A nanobody against the methyltransferase RlmH

Our target was RlmH from Bacillota, an enzyme that methylates a pseudouridine in 23S ribosomal RNA. The site was a patch of helices and adjoining loops, where nonpolar side chains lay among histidines and charged residues.

The target sequence was: MNITIIAVGTVKESFYAQAVEEYVKRLKPYAQVKIQEIAEEPRPDKAGEKLVERALEKEAERIRKVLPKGSCVVSLCVEAKQEDSLKFSRHLAEWAEEGGAQITFIIGGSDGLAPEIKALGKKVSFSPMTFPHTLMRVILLEQIYRGFRILHHEPYHK

The starting nanobody was: EVQLVESGGGLVQPGGSLRLSCTTSTSLSRILSMGWYRQAPGKQRELVASIASKSMTYYADSMKGRFTISRDNARNTVFLEMNNLTTEDTAVYYCNAFVDEGRDTLRDYWGQGTQVTVSS

The two are predicted to dock like this:
Amino acid sequence: MNITIIAVGTVKESFYAQAVEEYVKRLKPYAQVKIQEIAEEPRPDKAGEKLVERALEKEAERIRKVLPKGSCVVSLCVEAKQEDSLKFSRHLAEWAEEGGAQITFIIGGSDGLAPEIKALGKKVSFSPMTFPHTLMRVILLEQIYRGFRILHHEPYHK
Amino acid sequence: EVQLVESGGGLVQPGGSLRLSCTTSTSLSRILSMGWYRQAPGKQRELVASIASKSMTYYADSMKGRFTISRDNARNTVFLEMNNLTTEDTAVYYCNAFVDEGRDTLRDYWGQGTQVTVSS
Repeated sequence: MNITIIAVGTVKESFYAQAVEEYVKRLKPYAQVKIQEIAEEPRPDKAGEKLVERALEKEAERIRKVLPKGSCVVSLCVEAKQEDSLKFSRHLAEWAEEGGAQITFIIGGSDGLAPEIKALGKKVSFSPMTFPHTLMRVILLEQIYRGFRILHHEPYHK
Repeated sequence: EVQLVESGGGLVQPGGSLRLSCTTSTSLSRILSMGWYRQAPGKQRELVASIASKSMTYYADSMKGRFTISRDNARNTVFLEMNNLTTEDTAVYYCNAFVDEGRDTLRDYWGQGTQVTVSS
């Protein structure tokens, strides 16, 4: 089972990097997890709508270059339908079946994702709240781990 | 209600092999996962292997490399291939279906079990 996480931006804080490493270690019995960082396109603070759109288009090009062929693509989008942990676990199994044991999650940068990236596949939301994208990586990894524990009837989720 | 029918158990010599089958009354796509558990006399039931999809399998550490779980969606059937059996593998083997029935209700369904006996 292969899980790719494409994430726009760099994790600079050591405690976030350590959390990511811990979850990847916990996931080893279930899946090979690869995290592919994509450079965020620079833009001024308070950039106008057109500058943001152009930056997102450049980020989309970078995402496409590393996108695994044949995987089930899932974008994390605040505006998408929210899922609880049980529904997410069920989707993990379905997405693995659809993608031939390959799932690709995409996490956008500070301004989210270009519409063409969101249109590539499935869209999910964990919360209507706004989180830093670095923390969202840890949240995603926790929910993936929890999903495997649920699916294999292991004590973790209550 | 999900009904489970196991088959394939029996008597085998040490080093031998068996294949267990479990057929469900409903499509595997409606089930979160299927599993094989075993219970030896005087011991607690333990997980042997679990499968949520063709690519989502899990094995108890002591079973790795000897046992293989698989499924055939068209036949609503889950298999357990058991190789290099020892007397310690003697137990009743139970098929399990783990189902989300809605409203956060998770439910186990169990087969009646099939006896596996490893004896010289």

All structures and binding effects described here were predicted by computation, and none was measured. Numbering runs sequentially along each chain and follows no antibody scheme.

At the start, the binder's CDR1 lay against target Arg90 and Leu151, CDR2 reached from target Ala93 across to His152 and Glu154, and CDR3 met target Leu86 and His153. Each candidate was made from the best design so far and compared with it.

The first candidate combined R30D, S33D and Y58F. Binder Arg30 had hydrogen-bonded through its backbone to target Arg90, and binder Ser33 to the backbone of target Leu151. Binder Tyr58 had rested on target Tyr30, His152 and Glu154, bonding to the glutamate. The candidate ranked far worse and was dropped. It had no reliable bound pose, so contacts could not tell us which change was responsible.

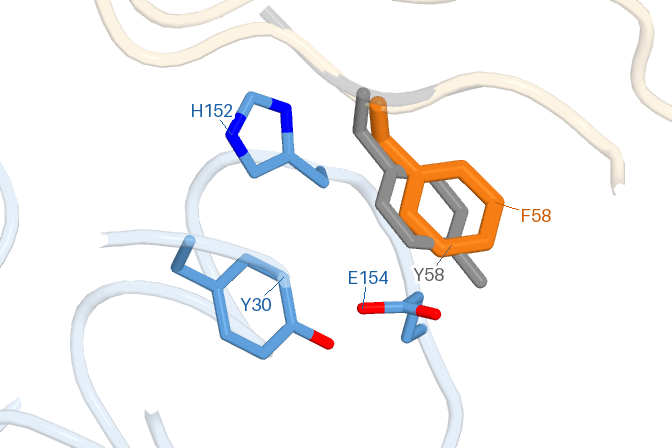
Y58F is laid onto the earlier pose, with the old side chain gray, the new one orange, and target Tyr30, His152 and Glu154 blue. These views use one predicted model apiece and draw its polar contacts as dashes; the description keeps to bonds found in a majority of the models.

Next came F98Y and D108E in CDR3. Binder Phe98 and Asp108 had both touched target His153, the aspartate with a hydrogen bond. The pair was predicted to strengthen binding and was carried forward. Tyr98 reached target Ile150 as well as His153, while Glu108 made no lasting contact. CDR1 adjusted too: binder Leu32 traded target Leu151 for Leu86 and Ile150, and binder Ser33 moved its bond to the Ile150 backbone. A better fit around Ile150 may explain the gain, though neither change was tested alone.

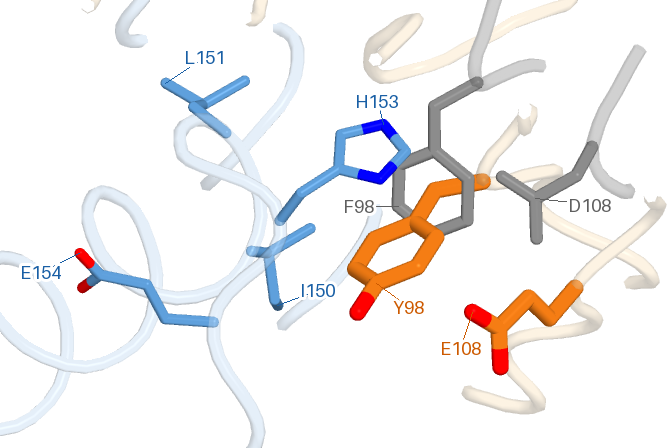
F98Y and D108E are shown with target Ile150, Leu151, His153 and Glu154.

L32Y replaced a CDR1 leucine that had nestled against target Leu86, Arg90 and Ile150. The calculation strongly disfavored it, and leucine stayed. No dependable pose emerged, so we can only suppose that the larger, more rigid ring did not fit the space.

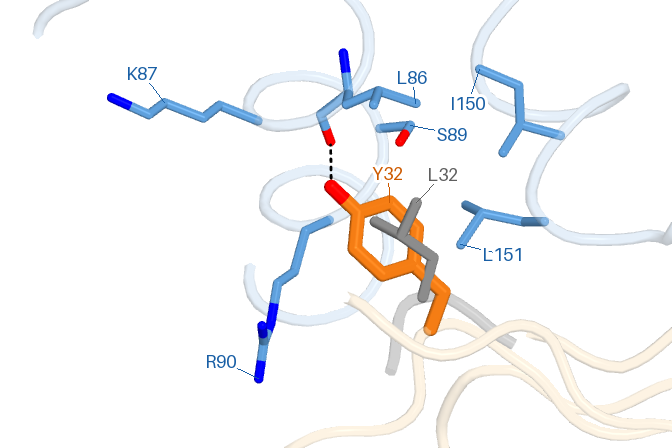
L32Y appears among target Leu86, Arg90, Ile150 and their neighbors.

Another candidate joined R30Y, Y98S and L106V. The backbone of binder Arg30 had bonded to target Arg90, binder Tyr98 had covered target Ile150 and His153, and binder Leu106 had leaned on target Leu86. This set ranked far worse and was discarded. Val106 still reached Leu86, but the binder's new Tyr30 and Ser98 only grazed the target, and its Leu32 and Ser33 both let go of Ile150. Losing the ring at 98 was a plausible cause, but the other changes may have contributed.

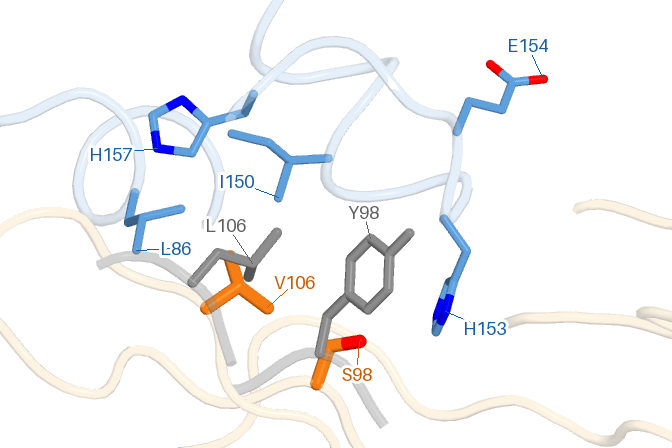
L106V and Y98S are drawn with target Leu86, Ile150, His153, Glu154 and His157.

Y58F was then paired with A97S. By now binder Tyr58 rested only on target His152, and binder Ala97, in CDR3, scarcely reached target His153. The ranking was essentially unchanged, and neither change was kept. The new residues made the same contacts, suggesting that the hydroxyl at 58 added little here.

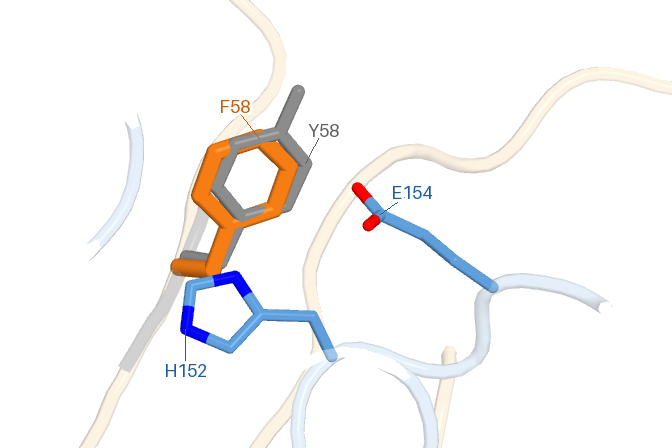
Y58F is shown beside target His152 and Glu154.

S33D was tried alone. This CDR1 serine had touched target Leu151 and hydrogen-bonded to target His153 and the Ile150 backbone. The change was computed to be unfavorable, so serine remained. Asp33 bonded to His153 but lost the backbone bond, and binder Leu32 slipped off target Leu86. A serine hydroxyl can donate a hydrogen bond to a backbone carbonyl, whereas a charged aspartate side chain cannot, which probably accounted for the loss.

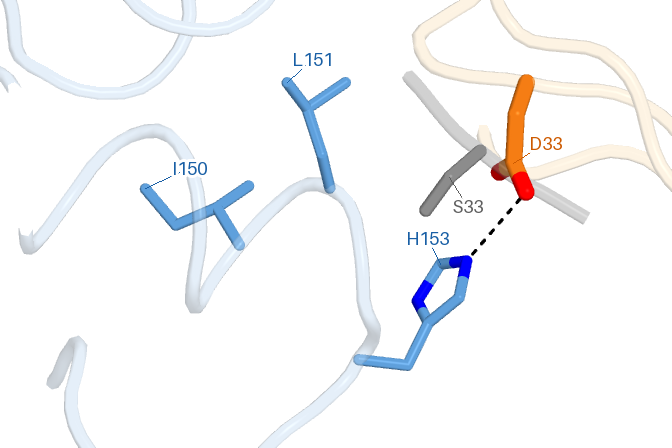
S33D is shown with target Ile150, Leu151 and His153.

With Y58V, valine replaced the CDR2 tyrosine lying on target His152. It ranked better and became the best design so far. Val58 kept that contact, binder Met56 exchanged target Phe148 for His152, and binder Ser55 gained a hydrogen bond to target Glu97. Since phenylalanine had made no evident difference, removing the ring's bulk may have let CDR2 settle more comfortably.

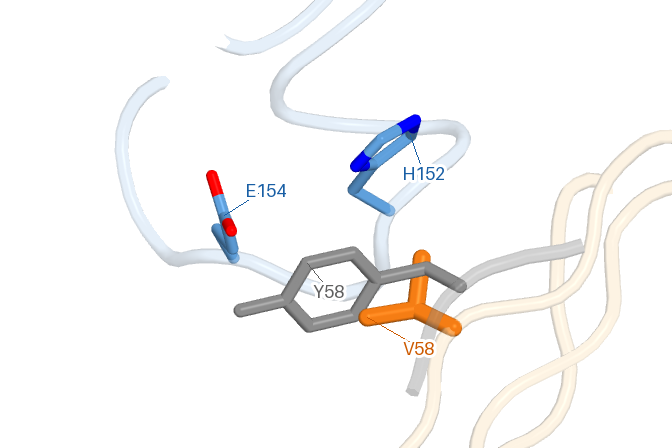
Y58V appears next to target His152 and Glu154.

Y98F and E108D restored the original CDR3 residues. Binder Tyr98 had been touching target Ile150, His153 and Glu154, while binder Glu108 had no regular partner. The reversal was predicted to weaken binding greatly and was rejected. Asp108 regained its bond to His153, but Phe98 touched only that histidine, the pose shifted, and binder Leu32 and Ser33 moved from Ile150 back to target Leu151. Again the hold on Ile150 seemed to matter, and again the two changes could not be separated.

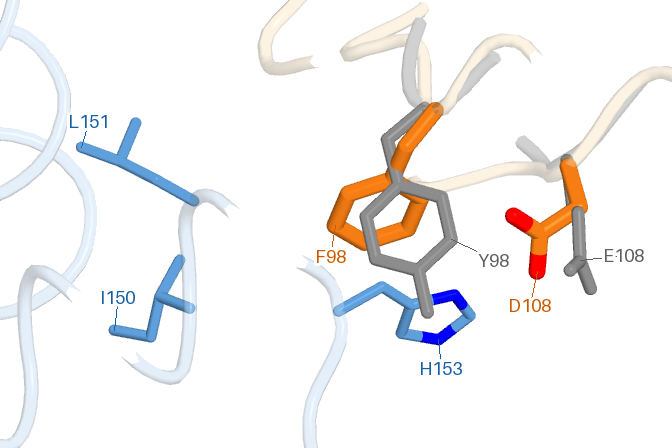
Y98F and E108D are shown near target Ile150, Leu151 and His153, with the old binder laid onto the new pose.

The next candidate carried S29D, S53G and V58G. Binder Ser29 had bonded through its backbone to target Arg90. In CDR2, Ser53 had bonded to target Glu97 and Val58 had lain against target His152. The calculation favored this set, and all three changes were carried forward. Asp29 kept the backbone bond, while the glycines hardly met the target. Elsewhere, the backbone of binder Arg30 gained a bond to Arg90, and those of binder Met34 and Gly35 bonded to target His153. Perhaps trimming CDR2 let the CDR1 main chain draw closer, although the new negative charge near Arg90 could also have helped.

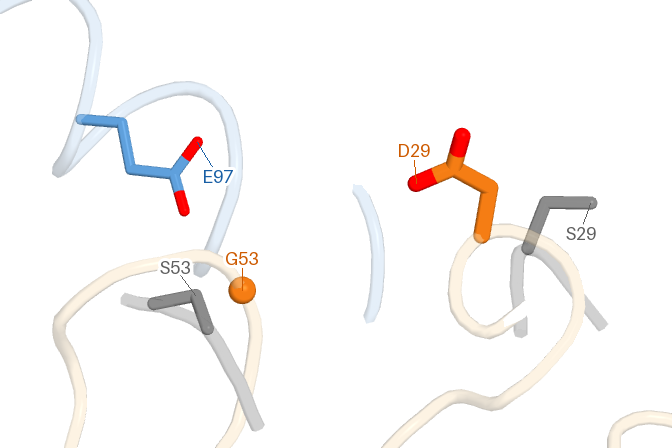
S29D and S53G are drawn along with target Glu97.

T105I altered a CDR3 threonine that only brushed target Leu86. Predicted binding stayed about level, and threonine was retained. Isoleucine made no more of the contact, so its added nonpolar surface apparently went unused.

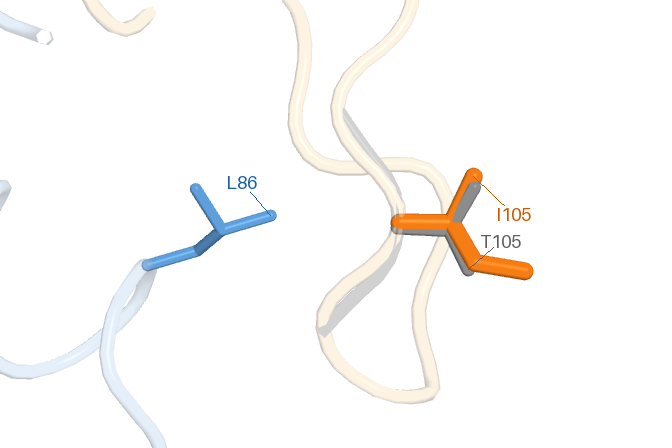
T105I is shown beside target Leu86.

A52P changed a CDR2 alanine that sat against target Leu151. It was predicted to destabilize the complex and was set aside. Pro52 still touched Leu151, but binder Ser33 lost its bond to target Ile150, and binder Met34 and Gly35 lost theirs to target His153. Proline's constrained ring may have disturbed the seating of the neighboring CDR1.

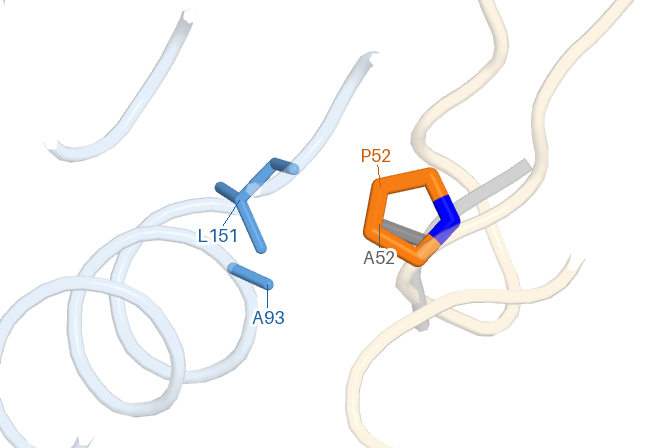
A52P appears with target Ala93 and Leu151.

I31R and S50R came together. Ile31, in CDR1, had made only glancing contact with target Arg90, whereas Ser50, in CDR2, had fitted against target His152 and His153. The candidate ranked far worse and went no further. There was no trustworthy pose to inspect, so crowding of the histidines by a long arginine at 50 remained a guess.

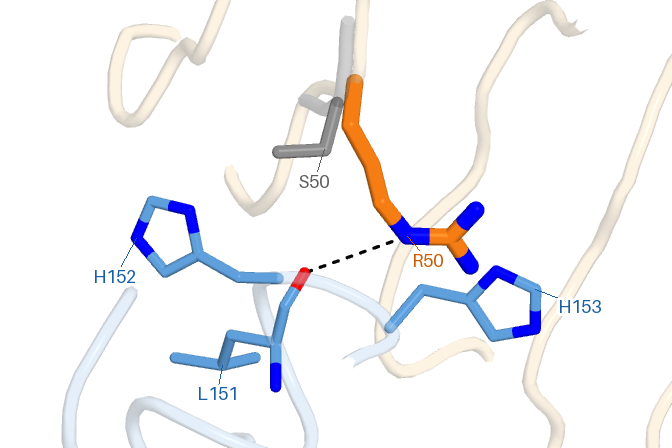
S50R is drawn with target Leu151, His152 and His153.

G35S and A52Y followed. Binder Gly35 had bonded through its backbone to target His153, and binder Ala52 had touched target Leu151. The pair was computed to be highly unfavorable and was not kept. Both new residues found partners: Ser35 bonded to His153, and Tyr52 spread over target Ala93, Leu151 and His152, bonding to the last. But binder Ser33 lost its bond to target Ile150, and binder Met34 its bond to His153. The added bulk probably displaced more useful contacts than it supplied.

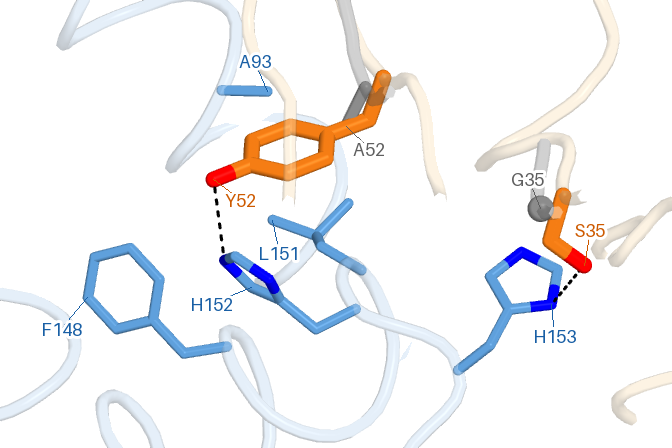
A52Y and G35S are shown among target Ala93, Phe148, Leu151, His152 and His153.

G58K put lysine where the binder's glycine had scarcely met target His152. It ranked worse, and glycine stayed. Lys58 lay on His152 and formed a salt bridge with target Glu154, so the contacts alone did not explain the result. Ordering a long side chain and stripping water from its charge may have cost more than the bridge returned.

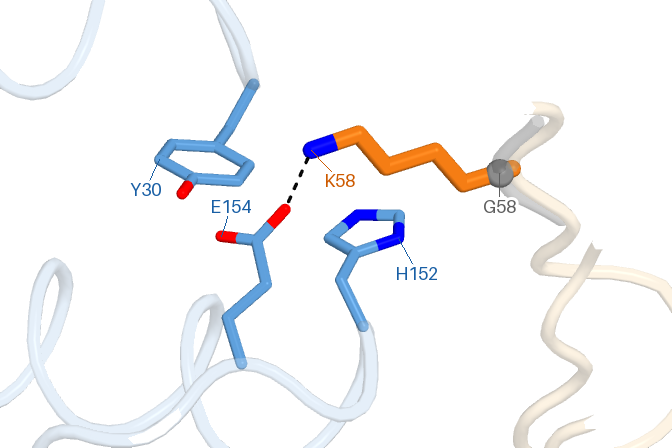
G58K appears beside target Tyr30, His152 and Glu154.

G58N was combined with D104S. Binder Gly58 had only skimmed target His152. Asp104, in CDR3, had bonded to the backbones of target Ser85 and Leu86, and through its own backbone to target Asp84 and His157, while sitting near Asp84's like charge. The calculation disfavored the pair, and it was dropped. Asn58 bonded to target His152 and Glu154, but Ser104 held only Asp84. Losing the aspartate's network may have outweighed any relief of repulsion, though a side chain at 58 could also have been costly.

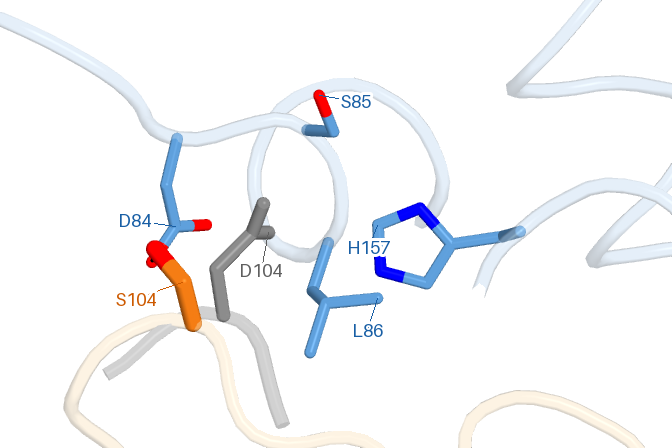
D104S is shown with target Asp84, Ser85, Leu86 and His157.

K54T and T105V changed binder Lys54, which had touched target Glu97 and bonded to it through the backbone, and binder Thr105, at the fringe of target Leu86. The effect was computed to be roughly neutral, and neither was adopted. Thr54 kept the backbone bond and added one from its side chain, to no evident benefit, while Val105 remained peripheral.

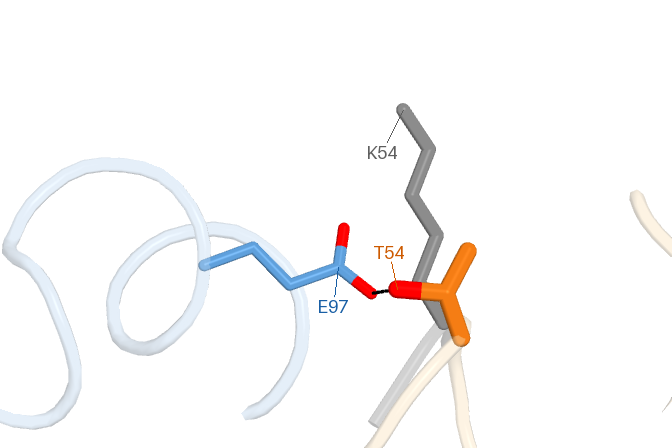
K54T is drawn next to target Glu97.

The best design overall therefore differed from the start by S29D, S53G, Y58G, F98Y and D108E. It ranked far better than the starting nanobody, and its interface was predicted with confidence.

Its sequence was: EVQLVESGGGLVQPGGSLRLSCTTSTSLDRILSMGWYRQAPGKQRELVASIAGKSMTGYADSMKGRFTISRDNARNTVFLEMNNLTTEDTAVYYCNAYVDEGRDTLREYWGQGTQVTVSS

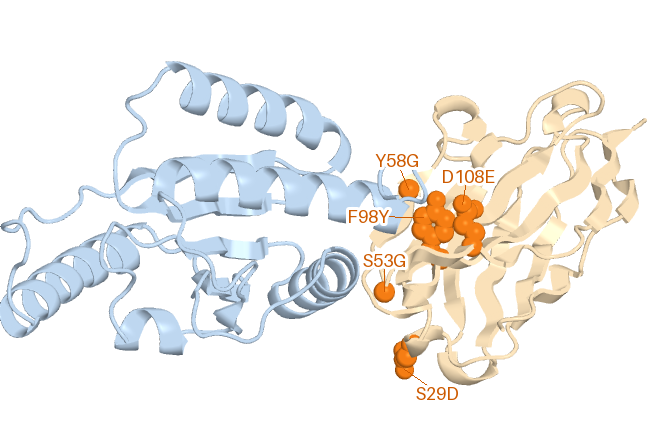
The whole final complex is shown with the target pale blue, the binder pale orange, and side chains that differ from the start as orange spheres.

So what did this target want? The predictions favored a close fit around target His153, with hydrogen bonds from the binder's backbone at 33 to 35 and from its Tyr37 and Asn96. They favored a small hydrogen-bond donor at binder position 33, facing the backbone of target Ile150, and leucine at 32, against target Leu86 and Arg90. In CDR3 they preferred Tyr98 together with Glu108, and the best design kept Asp104 bonded to the backbone of target Ser85 and Leu86. In CDR2, Met56 covered target Ala93, Phe148 and Leu151, with small residues around it at 50, 52, 53 and, most clearly supported, 58.

On the binder, the predictions argued against tyrosine at 32, aspartate at 33, proline at 52 and large side chains at 58, and less directly against added bulk at 35, 50 and 52. Position 105 seemed indifferent to the changes tried. Above all, they favored preserving the backbone hydrogen bonds around target Ile150 and His153 over adding side-chain contacts.